# Designing an antibody Fv against a Methanobacterium RelE/StbE toxin

The target is a RelE/StbE family type II toxin-antitoxin mRNA interferase from Methanobacterium: MTFFLDVSDEAKHRLRKLKKKDPELTKRILKKFDLIIKNPYHYEVLKGDLHDARKAPVGDKYRIIFDIHEDEKSVIILLFGHRKDIYTKNELFKAFQKSKKRR

The starting Fv, with heavy (H:) and light (L:) chains each numbered sequentially, is: VH: EVQLVESGGGLVQPGGSLRLSCAASGYFLFFLLVHWVRQAPGKGLEWVGYNNFLNGETNYNEKFKGRFTISSDKSKNTAYLQMNSLRAEDTAVYYCSRFDILDRKYYWGQGTLVTVSS VL: DIQMTQSPSSLSASVGDRVTITCRASQAIFKHLAWYQQKPGKAPKLLIYSASNLNTGVPSRFSGSGSGTDFTLTISSLQPEDFATYYCQEESIDGLTFGQGTKVEIK

All structures and binding effects here come from computed models rather than measurements.

## Variant 1

Problem: What does L:F30Y + L:I93G do to the starting design?

Solution: It is predicted to be harmless, with no clear gain, so the parent sequence stays. In CDR-L1, L:Tyr30 covers the target's Asp71, Glu72 and Lys73 just as phenylalanine does. In CDR-L3, glycine gives up packing on target Ile37, while L:Glu91 picks up target Phe4, perhaps compensating.

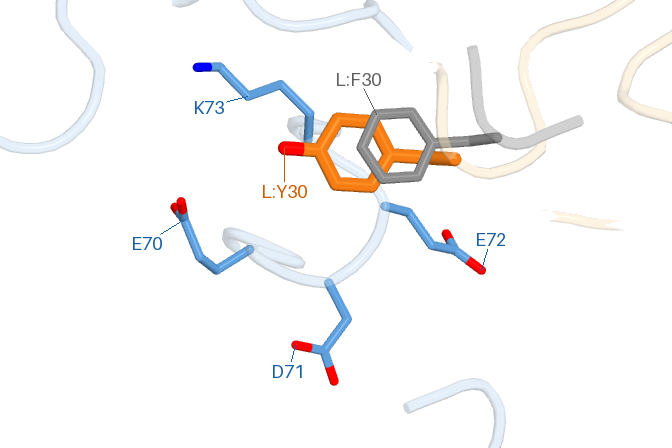
L:F30Y beside target Glu70 to Lys73, with the old side chain gray, the new orange and the target blue. In every panel, a dashed line is a polar contact in that particular model; a bond that most other predictions lack is treated as absent in the text.

## Variant 2

Problem: How does H:L32P + L:I29V fare?

Solution: The pair is predicted to boost binding and becomes the parent sequence. Neither new residue makes much contact, but CDR-H1 rearranges. H:Tyr27 hydrogen-bonds to the target's Arg16 backbone, H:Leu29 takes over target Leu15 from H:Phe30, and H:Phe31 reaches target Leu5. Proline restricts the backbone and may favor this arrangement, although its effect is not isolated.

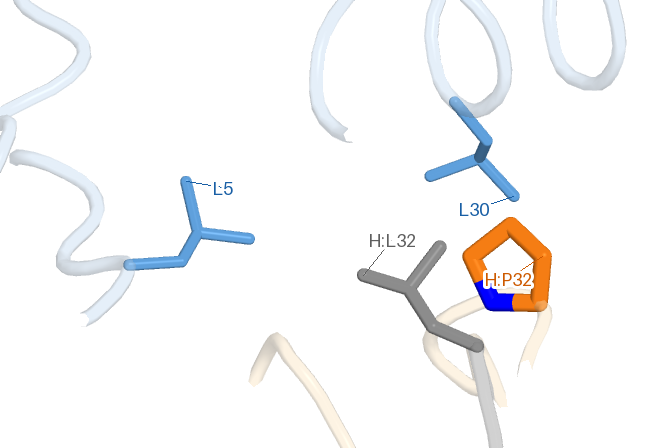
H:L32P near target Leu5 and Leu30.

## Variant 3

Problem: What follows from H:F31I + L:F30A?

Solution: Predicted binding diminishes sharply. H:Phe31 spans target Leu5, Asp34 and Ile37, bridging a strand and a helix, whereas isoleucine only grazes Leu5. L:Ala30 keeps target Glu72 but loses Asp71 and Lys73. Both lost rings probably matter.

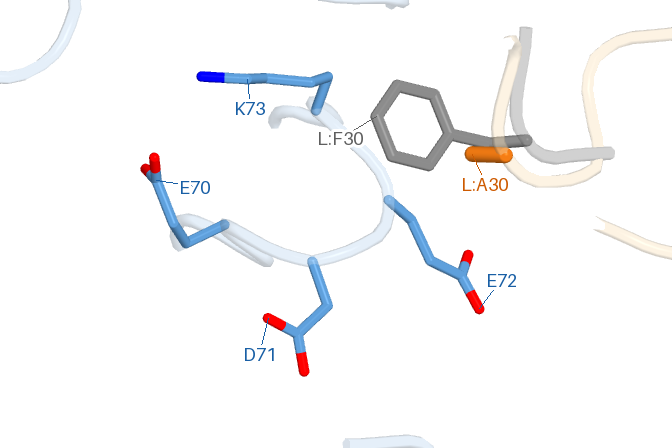
L:F30A beside target Glu70 to Lys73.

## Variant 4

Problem: What is the effect of H:F99Y + H:R104G in CDR-H3?

Solution: Predicted binding is essentially unchanged, and the parent sequence stays. H:Tyr99 trades packing on target Phe4 for a hydrogen bond to the target's Leu5 backbone. Glycine removes the salt bridge to target Asp6. Either that bridge is worth little or the new bond offsets its loss.

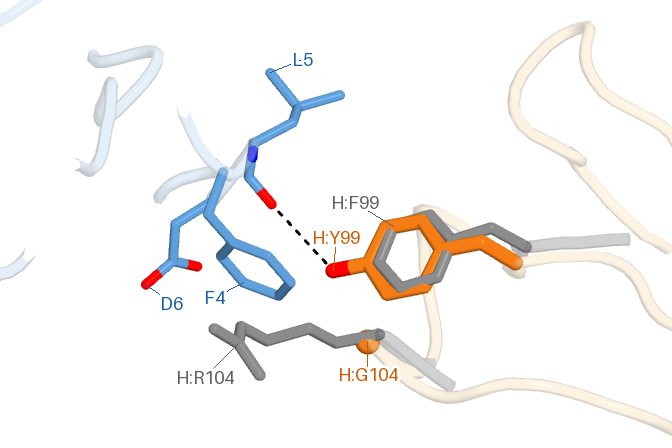
H:F99Y + H:R104G near target Phe4, Leu5 and Asp6.

## Variant 5

Problem: How does H:P32Y + H:R104F compare with the parent sequence?

Solution: It is predicted to be harmful. H:Tyr32 hydrogen-bonds to target Asp34, and H:Phe104 lies against target Asp6, Val7 and Lys12. However, the binder shifts, and the three CDR-H1 contacts gained in variant 2 disappear. The added bulk may disturb a better fit.

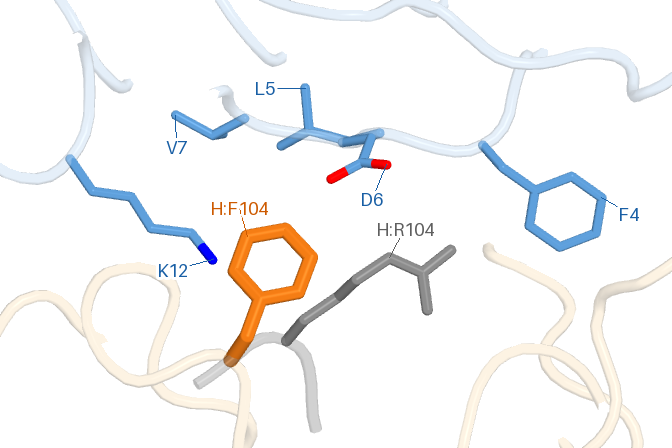
H:R104F near target Asp6, Val7 and Lys12.

## Variant 6

Problem: What happens with H:L29A + H:R104G?

Solution: The pair is predicted to be very harmful. No reliable bound structure emerges, so new contacts cannot be read. Since variant 4 tolerates H:Gly104, suspicion falls on the loss of H:Leu29, whose hydrophobic side chain rests on Leu15 in a target helix.

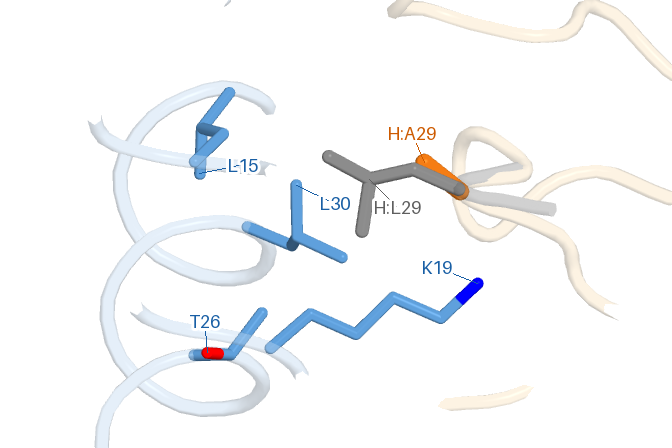
H:L29A near target Leu15, Lys19, Thr26 and Leu30.

## Variant 7

Problem: What does H:F28W + H:L54V do?

Solution: It is predicted to diminish binding. H:Trp28 only brushes target Lys19, like the phenylalanine it replaces. In CDR-H2, H:Leu54 lies along the target helix at Lys27, Leu30 and Lys31, but valine retains only Lys31. Its shorter reach is a plausible cause.

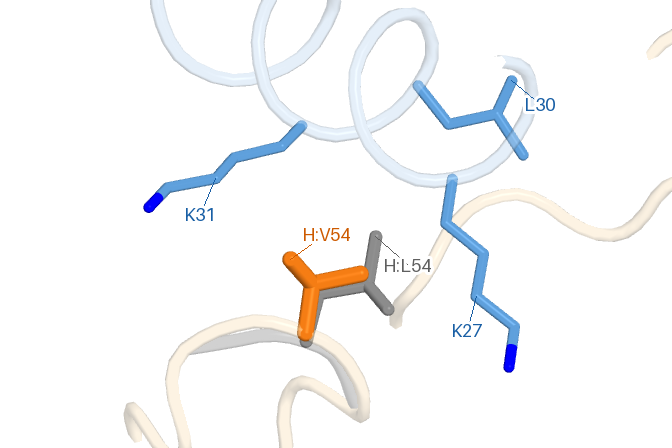
H:L54V near target Lys27, Leu30 and Lys31.

## Variant 8

Problem: How does H:L33Y + H:F99Y fare?

Solution: This pair is predicted to be helpful and becomes the parent sequence. In CDR-H1, H:Leu33 has no stable contact, whereas tyrosine packs against target Asp34 and hydrogen-bonds to both Asp34 and Lys38. Its hydroxyl can donate and accept, suiting these opposite charges. H:Tyr99 keeps target Phe4 and adds a bond to the Leu5 backbone, so both mutations may contribute.

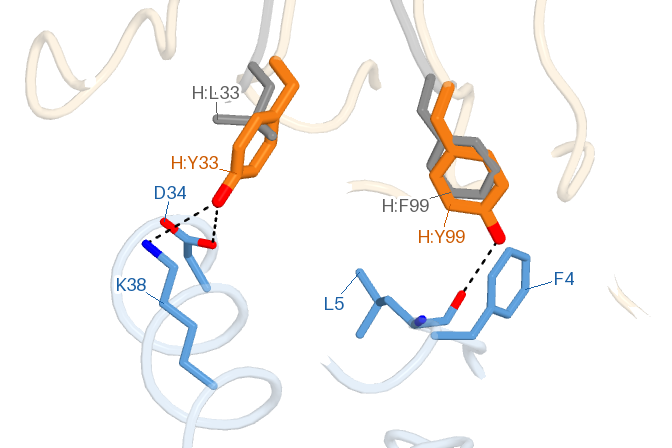
H:F99Y + H:L33Y with target Phe4, Leu5, Asp34 and Lys38.

## Variant 9

Problem: What follows from H:F28I + H:F31Y?

Solution: The prediction is diminished binding. H:Ile28 loses the backbone hydrogen bond that H:Phe28 now makes to target Lys19. H:Tyr31 gains hydrogen bonds to target Asp34 but loses Phe33. A hydroxyl may suit this largely hydrophobic patch poorly, though either mutation could be responsible.

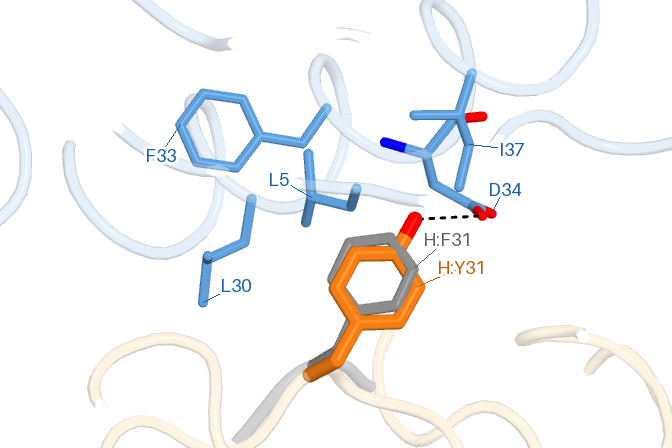
H:F31Y among target Leu5, Leu30, Phe33, Asp34 and Ile37.

## Variant 10

Problem: What is the effect of H:Y33L + H:Y99Q?

Solution: A large predicted loss of binding results. Neither replacement holds a stable contact, so both tyrosines' hydrogen bonds vanish. H:Phe31 also lets go of target Phe33, Asp34 and Ile37, suggesting that the tyrosines help seat it.

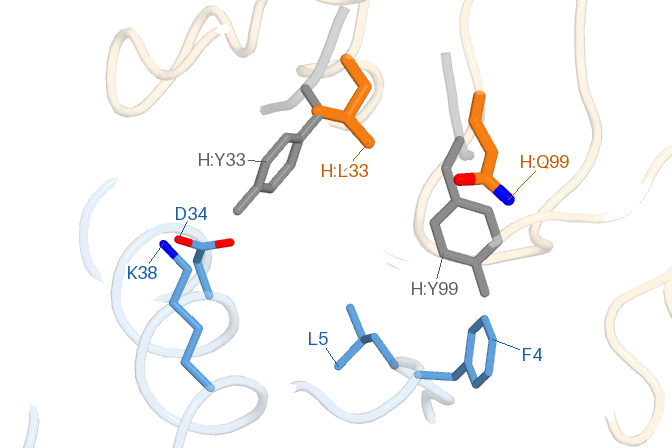
H:Y33L + H:Y99Q with target Phe4, Leu5, Asp34 and Lys38.

## Variant 11

Problem: What happens with H:R104G + L:I93L?

Solution: The combination is predicted to boost binding and is carried forward as the parent sequence. Glycine sacrifices the salt bridge to target Asp6 but removes a positive charge near target Arg102. L:Leu93 packs on target Leu5 instead of Ile37. Relieved repulsion and a better hydrophobic fit may together outweigh the lost bridge and two lost light-chain bonds to target Glu72.

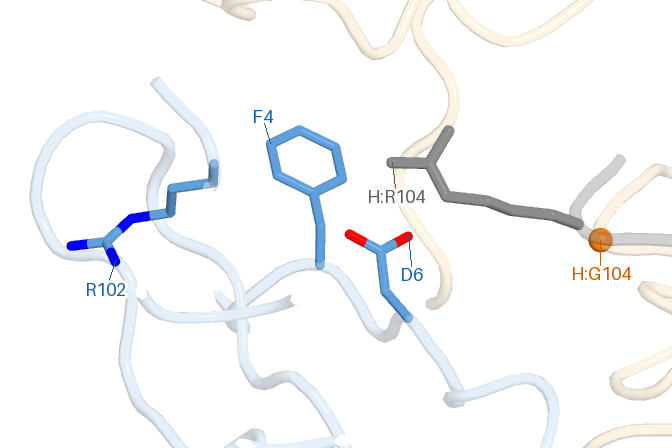
H:R104G near target Phe4, Asp6 and Arg102.

## Variant 12

Problem: How does H:L29D + H:L102Y fare?

Solution: It is predicted to be harmful. H:Asp29 forms a salt bridge with target Lys19 but abandons Leu15. In CDR-H3, H:Tyr102 preserves leucine's contacts with target Lys12 and Arg16. As in variant 6, position H:29 appears to need hydrophobic bulk.

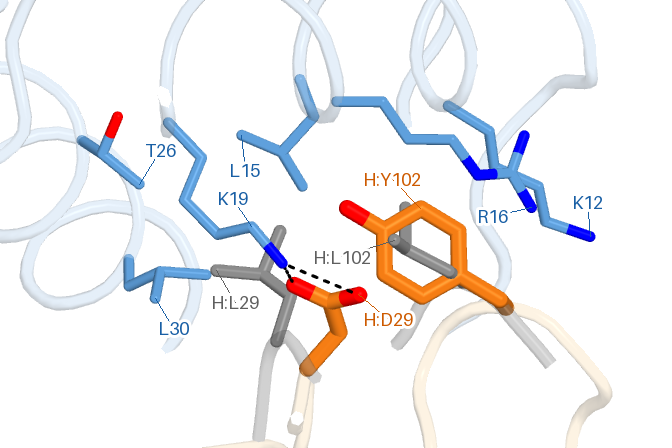
H:L102Y + H:L29D near target Lys12, Leu15, Arg16 and Lys19.

## Variant 13

Problem: What does H:Y99L + L:L93V do?

Solution: Binding is predicted to diminish. H:Tyr99 only lightly touches target Leu5 in this parent sequence, and leucine makes no lasting contact. L:Val93 exchanges packing on Leu5 for glancing contacts with target Thr2, Phe3 and Ile37. Both side chains may be too short.

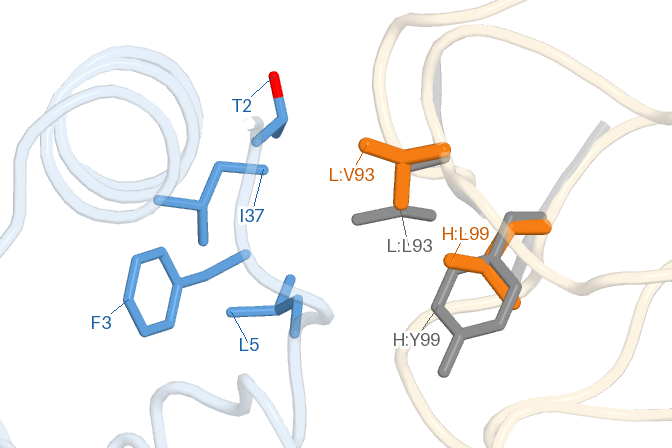
L:L93V + H:Y99L near target Thr2, Phe3, Leu5 and Ile37.

## Variant 14

Problem: What follows from H:F28I + L:E91R?

Solution: These mutations are predicted to be harmful. H:Ile28 again loses the backbone bond to target Lys19, although H:Tyr27 forms one. In CDR-L3, L:Arg91 skims target Phe4, Leu5 and Asp6 without a salt bridge. Packing on target Val7, Lys27 and Phe33 is lost elsewhere, perhaps explaining the decline.

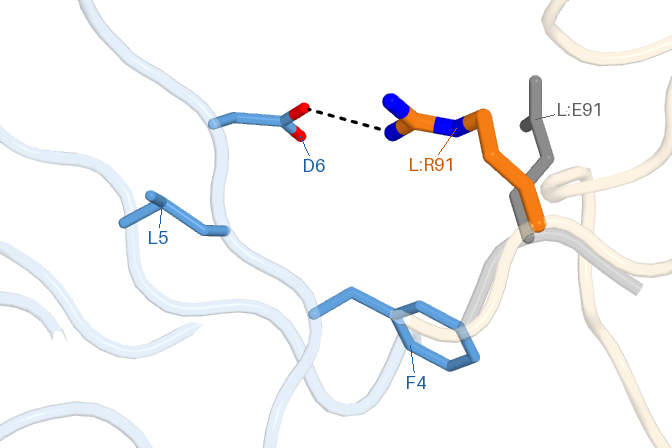
L:E91R near target Phe4, Leu5 and Asp6.

## Variant 15

Problem: What is the effect of H:Y33D + L:S92T?

Solution: It is predicted to diminish binding greatly, although L:Thr92 packs on target Met1. H:Asp33 loses tyrosine's bonds to target Asp34 and Lys38. Aspartate is probably too short to reach the lysine and may be repelled by Asp34.

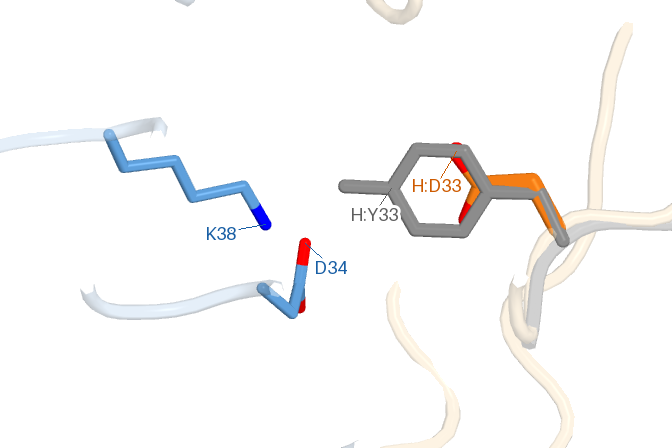
H:Y33D near target Asp34 and Lys38.

## Variant 16

Problem: How does H:F28I + H:F31L fare?

Solution: Predicted binding falls steeply. H:Ile28 has no stable contact, and H:Leu31 holds target Leu5 but loses Phe33, Asp34 and Ile37. The drop exceeds that of variant 9, which has H:Tyr31 with the same H:Ile28, suggesting that an aromatic ring matters here.

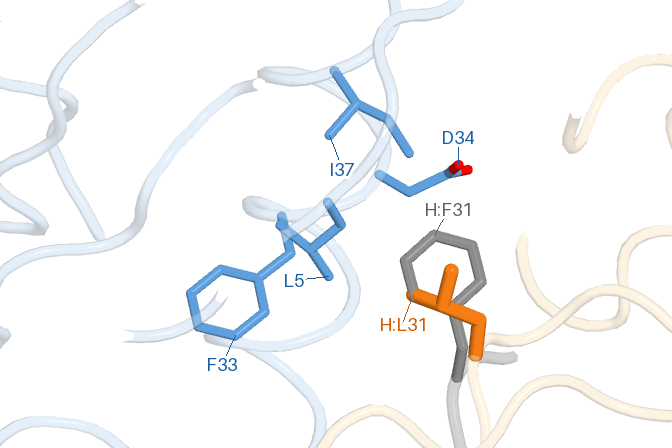
H:F31L among target Leu5, Phe33, Asp34 and Ile37.

## Variant 17

Problem: What happens with H:I101W + L:F30K?

Solution: The pair is predicted to be harmful. In CDR-H3, H:Trp101 gives up target Val7 and reaches Leu30, Phe33 and Asp34. It may crowd H:Phe31, which loses target Leu5 and Phe33. L:Lys30 loses target Phe4 and Lys73 and forms no salt bridge with the nearby acidic residues.

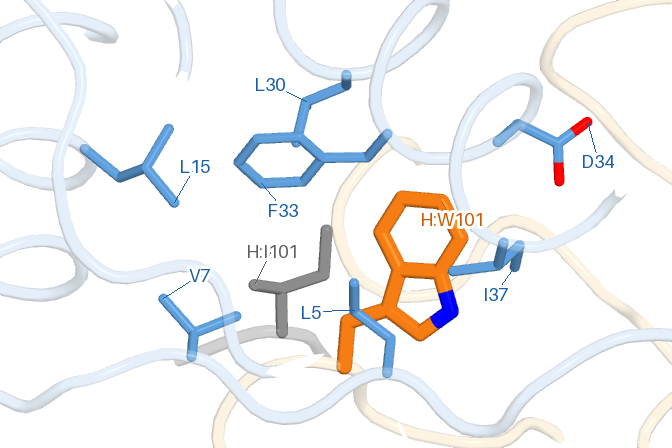
H:I101W near target Leu5, Val7, Leu30, Phe33 and Asp34.

## The final design

Variant 11 is the best overall, carrying H:L32P + H:L33Y + H:F99Y + H:R104G + L:I29V + L:I93L. It is predicted to bind far better than the start, with a confidently modelled interface.

Its sequence is: VH: EVQLVESGGGLVQPGGSLRLSCAASGYFLFFPYVHWVRQAPGKGLEWVGYNNFLNGETNYNEKFKGRFTISSDKSKNTAYLQMNSLRAEDTAVYYCSRYDILDGKYYWGQGTLVTVSS VL: DIQMTQSPSSLSASVGDRVTITCRASQAVFKHLAWYQQKPGKAPKLLIYSASNLNTGVPSRFSGSGSGTDFTLTISSLQPEDFATYYCQEESLDGLTFGQGTKVEIK

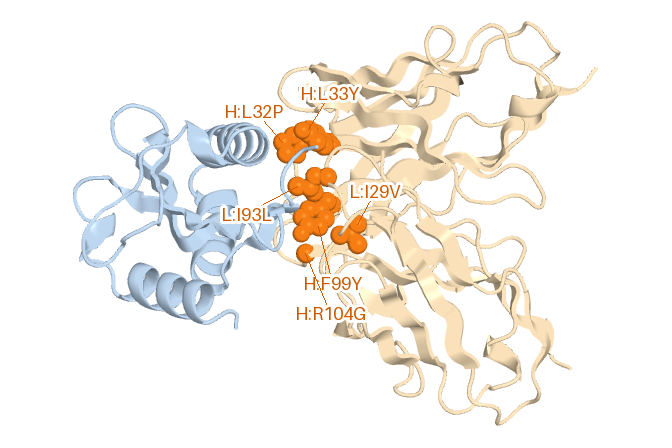
The final complex, with the target pale blue, the binder pale orange and side chains changed from the start as orange spheres.

## What the target wants

The predictions favor well-fitted hydrophobic side chains around target Leu5, Phe33 and Ile37: an aromatic H:Phe31, a compact H:Ile101 and L:Leu93. They also favor leucine at H:29 for target Leu15, leucine at H:54 for Lys27, Leu30 and Lys31, and a ring at L:30 for Phe4 and Asp71 to Lys73.

At target Asp34 and Lys38, the preferred partner is H:Tyr33, with its reach and hydroxyl. The best design also keeps H:Phe28 and H:Pro32, which may shape CDR-H1, along with H:Tyr99 and a small, uncharged H:104.

Because every mutation is tested in a pair, these preferences are inferences. The predictions argue against shrinking the packing residues, replacing them with charges, or adding bulk that displaces neighbors, even when a new hydrogen bond or salt bridge appears.